Biochemist: The site has a tryptophan on a strand at the very start of the target's chain. It belongs to a DUF317 domain-containing protein from Streptomycetaceae, and the binder is a 72-residue minibinder.

Target: MTWASWTTRGVYSGHGGVLTEEVGPLSGDLTVHTTWADDTAQITVQYTDAADWFTMSGSPVPCSSEEESRSLHEAVVNAVRRGSAATVPAACLEPDRPAGESAAE

Starting binder: SKRTVTVKVESSSGTKTFEVEIDDNRVEPIEEDGVKIYLEDGLLVIKVKDNGKENIMRMPAESVDKVVHYIQ

Predicted complex (target, then binder):
């Protein structure tokens, strides 16, 4: 069975940050970690270089392939950048989003 | 029983690939090029030092045969 993981360091969250199960909103310089295995993706976040990892709300999510998990990770990183108490995007395969919804830049 | 796990680490410093042999829940530890791979309590642990920072990944060793770890 294949495990895949993506880690993106230095993701600066938008205002309102991301919602986590353990401590509620987390905002600032975040590291995002996506792990895929067994048709499931799990997403965790930490303050970059801290010791503790927190579960991003909406995780785990169904994810049927390694390529879907890569797309999911990219969507998660973008959601973190948007902030507003972001949760894991519901759809794994959303490569193009309508341009009408954006976080403050 | 004996099996091989392919560990691929992609980071800002390039791609590193390791062939990790697991024999009866035993793994000979690897420590090379800022990557440390070992078995702890049934978990395959992969530690990667990138840009002076350490990233740690843990997964169940019994069901894995390939790991791809992307660090950006």

Structural biologist: That is the target's W3. The binder's last strand pairs with the target's first, backbone to backbone. All structures and binding changes here are computed predictions, not observations.

Biochemist: What do Y70->F and Q72->F together do to affinity?

Structural biologist: Predicted affinity falls sharply, with no reliable pose. In the binder's last strand, Y70 rests on the target's W6, and Q72 hydrogen-bonds to its T8. Phenylalanine cannot make that bond, but either edit could be responsible.

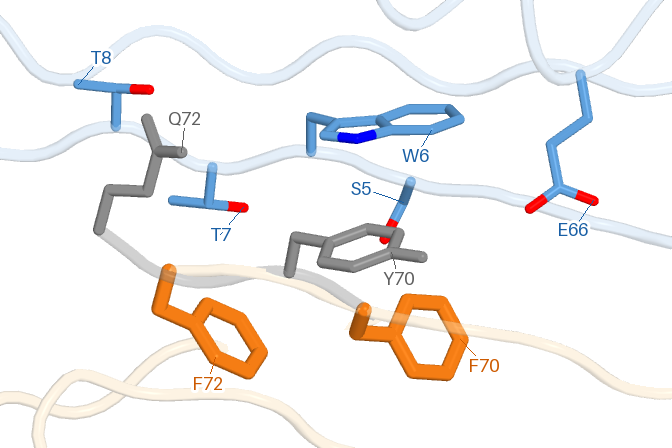
Y70->F and Q72->F overlaid on the earlier pose near target W6 and T8, with old side chains gray, new ones orange and target residues blue. In every panel, a dashed line is a polar contact in that particular model; the text follows the consensus of the predictions, so the two can differ.

Biochemist: Does a mutant with H69->I and I71->V at least match the start?

Structural biologist: It is predicted to surpass it, and becomes the working design. H69's hydrogen bond to target S5 gives way to glancing contact with W3 and S5, while position 71 still grazes T7. Some other contacts are lost, so the interface doesn't explain the gain. Isoleucine may suit the strand better than histidine, but neither edit is isolated.

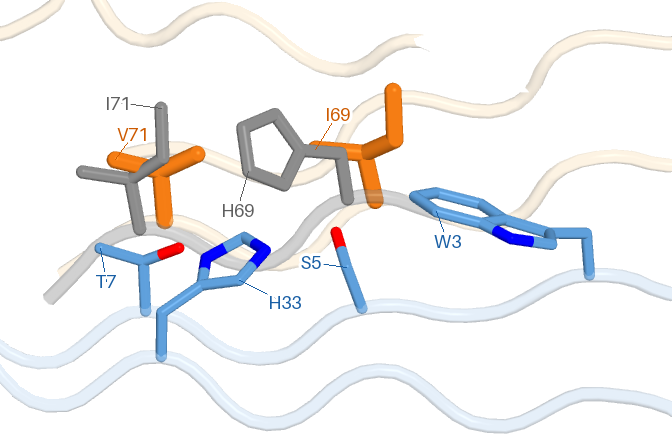
H69->I and I71->V beside target W3, S5 and T7.

Biochemist: Should I worry about M59->Y?

Structural biologist: Yes, binding is predicted to worsen greatly. M59, in the binder's adjacent strand, lies against the target's W3, and the mutant has no dependable pose. A rigid ring may not fit where flexible methionine does.

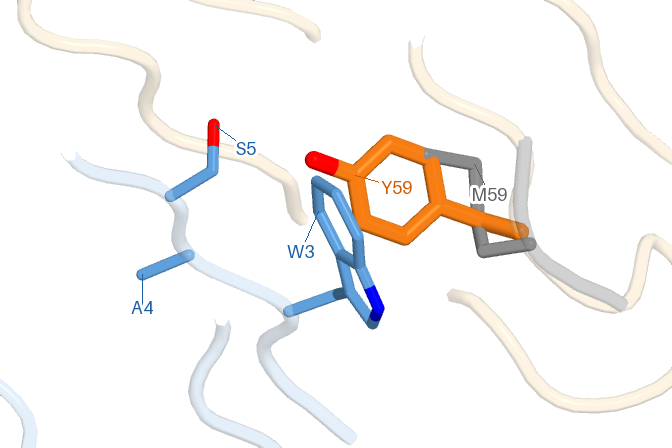
M59->Y overlaid on the earlier pose near target W3.

Biochemist: Does I69->F improve or spoil binding?

Structural biologist: It spoils predicted binding badly. I69 only brushes the target's W3 and S5, yet phenylalanine leaves the docking uncertain. Light contact need not mean there is room for a large ring.

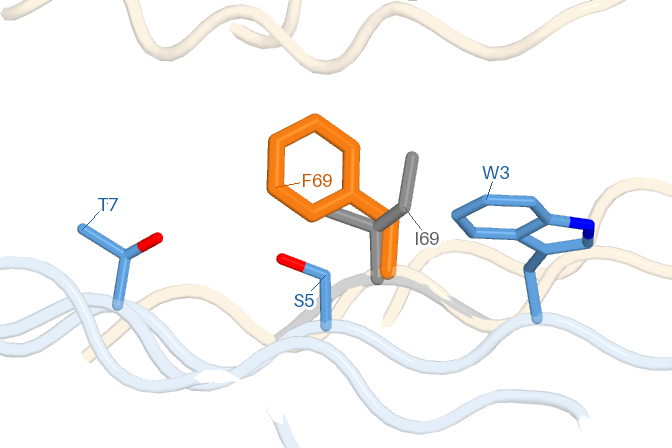
I69->F with target W3, S5 and T7.

Biochemist: How does affinity respond to N55->T?

Structural biologist: Predicted affinity drops. N55, on the same strand as M59, skims the target's T7 and R9. Threonine presses against both and hydrogen-bonds to R9, but the binder shifts, and its M57 and V67 come off W3. That loss probably outweighs the local gain.

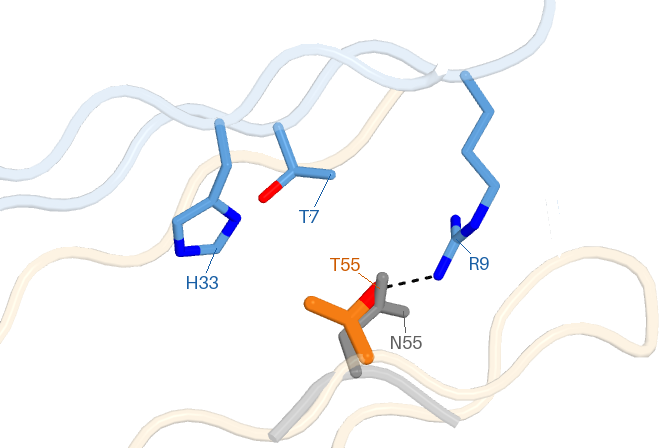
N55->T near target T7 and R9.

Biochemist: I need something as good as the working design. Does S63->W clear that bar?

Structural biologist: No, it is predicted to fall far short. S63 sits in the loop before the binder's last strand, making a backbone hydrogen bond with target M1. No convincing pose emerges with tryptophan, whose bulk may disturb the loop.

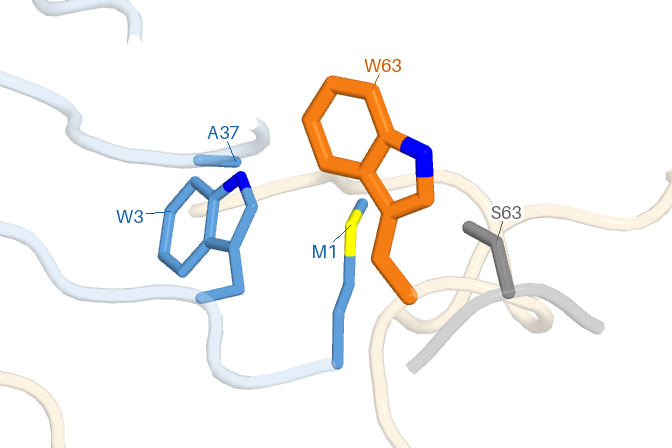
S63->W overlaid on the earlier pose near target M1 and W3.

Biochemist: Could M59->W with Y70->V wreck binding?

Structural biologist: Yes, a large loss is predicted, with no settled pose. Another ring replaces M59 against the target's W3, and valine removes Y70's hydrogen bond to the target's E66. The tyrosine mutant at 59 makes me suspect the tryptophan, though valine may contribute.

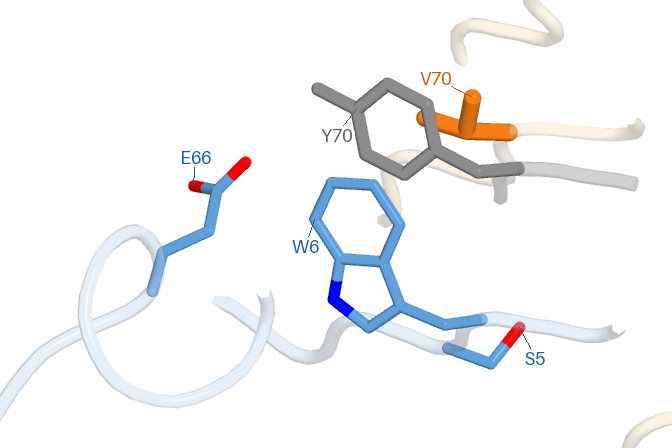
Y70->V overlaid on the earlier pose near target S5, W6 and E66.

Biochemist: Does D65->V help or hurt?

Structural biologist: It hurts predicted binding. Valine keeps this loop position's backbone bond to target M1 and nestles against that residue, but loses the aspartate's additional hydrogen bond to M1's backbone. A polar side chain may be more comfortable beside the target's chain end.

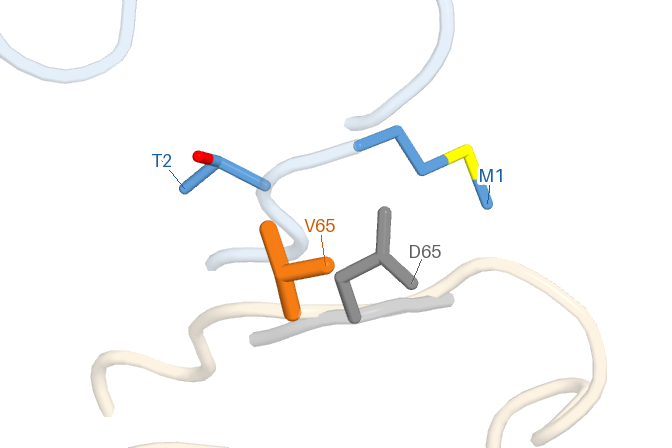
D65->V beside target M1 and T2.

Biochemist: Describe the effect of K66->E.

Structural biologist: Predicted affinity plunges. K66 begins the binder's last strand, bonding through its backbone to target M1 and W3 and leaning on T2. Glutamate yields no trustworthy pose. The target is acidic overall, so reversing the charge may cause repulsion, although K66 has no salt bridge to it.

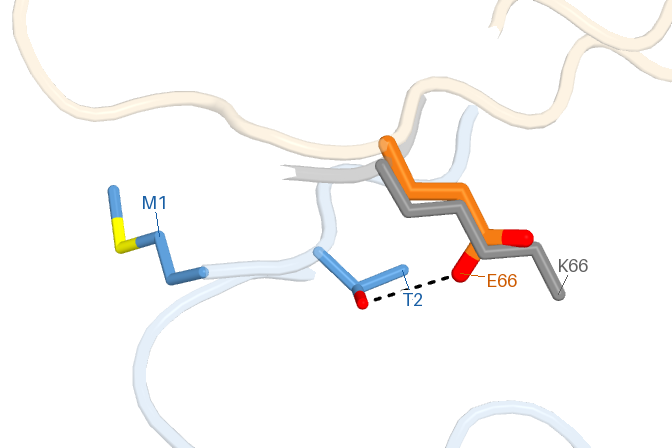
K66->E beside target M1 and T2.

Biochemist: Does M59->A measure up to the working design?

Structural biologist: Yes, it beats it in the predictions, and the edit is carried forward. Alanine still touches the target's W3, and the binder's P60 and V64 regain contact with that ring. A small side chain seems to let the neighbours close in, consistent with the losses when 59 is aromatic.

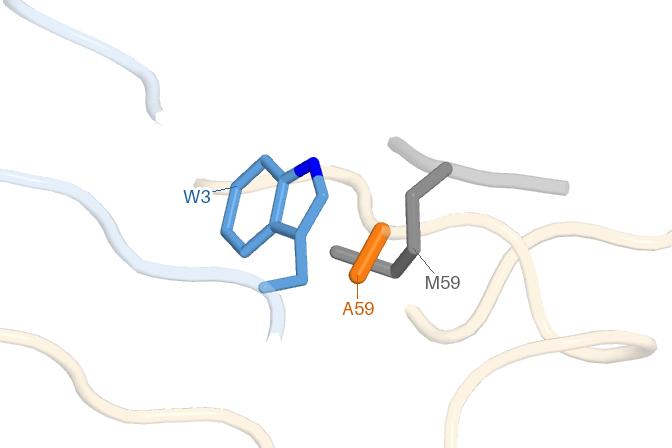
M59->A against target W3.

Biochemist: Is D65->E a risk?

Structural biologist: No, it seems to leave predicted binding alone, and D65 stays. The backbone pairing with target M1 survives, though the additional hydrogen bond goes and the binder's V64 leaves W3. Valine loses that bond too, so charge or polarity may matter more than the bond itself.

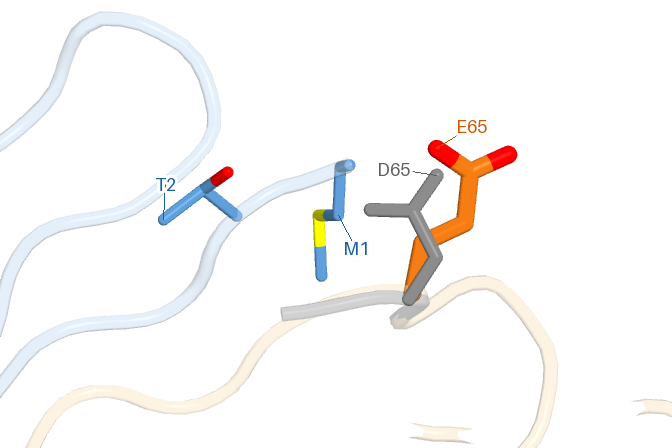
D65->E beside target M1 and T2.

Biochemist: Is D65->E with K66->N better or worse for binding?

Structural biologist: Much worse, by prediction, and the binder cannot be placed with confidence. Since D65->E alone is neutral, suspicion falls on K66->N, alone or in combination. Asparagine lacks lysine's charge and the long chain that lies along target T2.

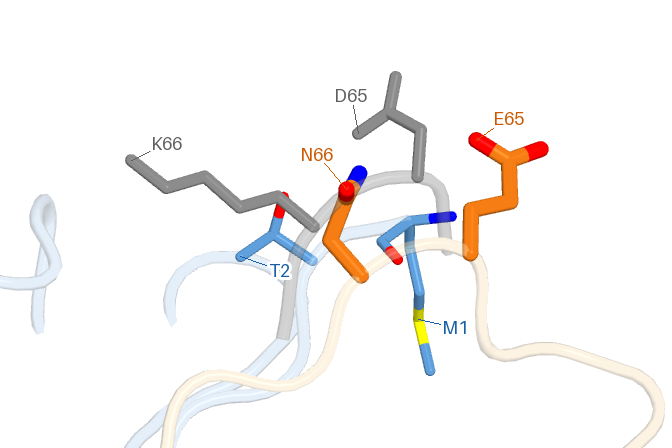
D65->E and K66->N beside target M1 and T2.

Biochemist: What happens to affinity with N55->Q?

Structural biologist: Predicted affinity holds steady, so N55 remains. Glutamine trades faint contact with the target's T7 and R9 for firmer contact with T7. A flexible amide may be easier to accommodate here than branched threonine.

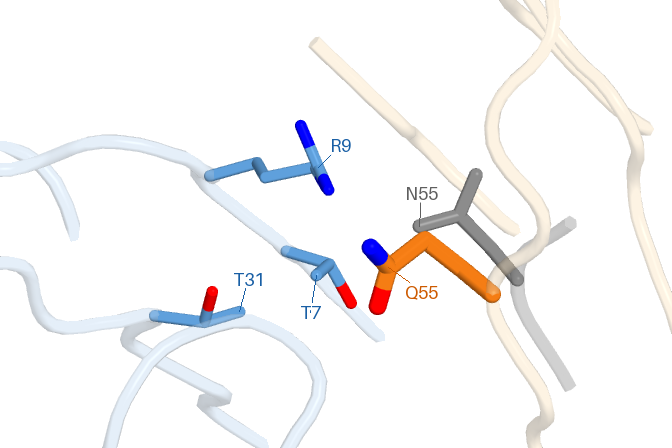
N55->Q near target T7 and R9.

Biochemist: Is K66->F at least as good as the working design?

Structural biologist: No, it falls short in predicted affinity. Phenylalanine keeps the backbone bonds to target M1 and W3 and the contact with T2, and the binder's N55 even gains a hydrogen bond to R9. The contacts don't account for the drop, but every replacement tried at 66 removes a positive charge.

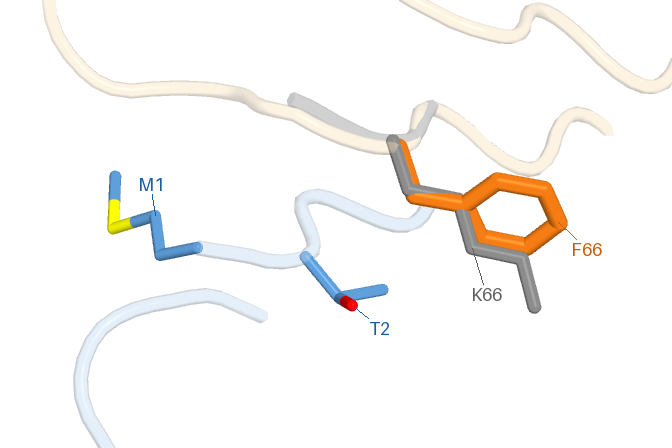
K66->F beside target M1 and T2.

Biochemist: Should Y70->A concern me?

Structural biologist: No, it is expected to enhance binding, and it joins the working design. Alanine retains the backbone bonds to target S5 and T7 and still touches W6. The binder's V68 now reaches W6 too, and its E10 forms a salt bridge with R70 on the target's helix. Removing the ring may let these surfaces approach.

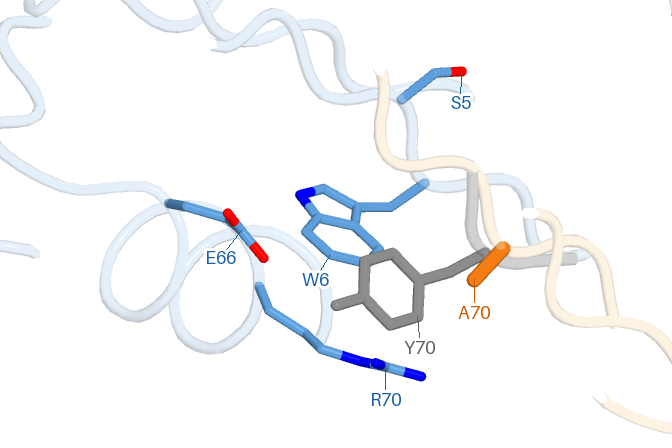
Y70->A with target S5, W6, E66 and R70.

Biochemist: Which way does K53->I move binding?

Structural biologist: Steeply down, in the predictions. K53, on the same strand as N55, forms a salt bridge with D49 in a target loop, while lying close to the target's positive R9. Isoleucine still touches R9 and removes the like-charge pairing, but loses D49. The bridge appears to be worth much more than the repulsion costs.

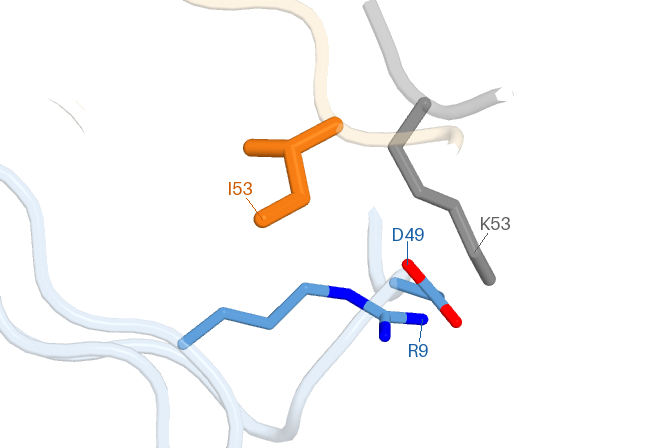
K53->I near target R9 and D49.

Biochemist: Which design comes out best overall?

Structural biologist: The one carrying M59->A, H69->I, Y70->A and I71->V. It is predicted to bind far better than the start, with a confidently modelled interface.

Final binder: SKRTVTVKVESSSGTKTFEVEIDDNRVEPIEEDGVKIYLEDGLLVIKVKDNGKENIMRAPAESVDKVVIAVQ

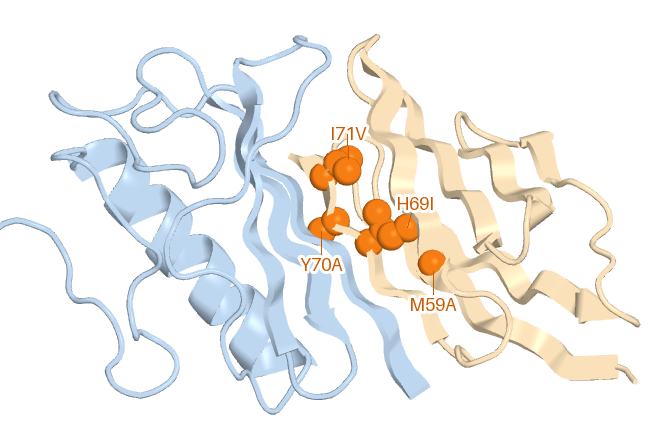
The final complex, with the target pale blue, the binder pale orange and side chains that differ from the start as orange spheres.

Biochemist: So what does this target want from a binder?

Structural biologist: The predictions favor an extended backbone pairing, with binder positions 63, 65, 66, 68, 70 and 72 running along the target from M1 to R9. Its tryptophans suit compact nonpolar partners: A59 with M57, P60, V64 and V67 around W3, and A70 with V68 against W6. Isoleucine at 69 with valine at 71 is favored as a pair.

Around that core, the predictions favor lysine at 53 for target D49, lysine at 66, an acidic residue at 65 and an amide at 55. The binder's E10 and Q72 add polar links to the target's R70 and T8. They disfavor large aromatics at 59, 63 and 69, giving up either lysine, and local contacts gained at the expense of the packing around W3.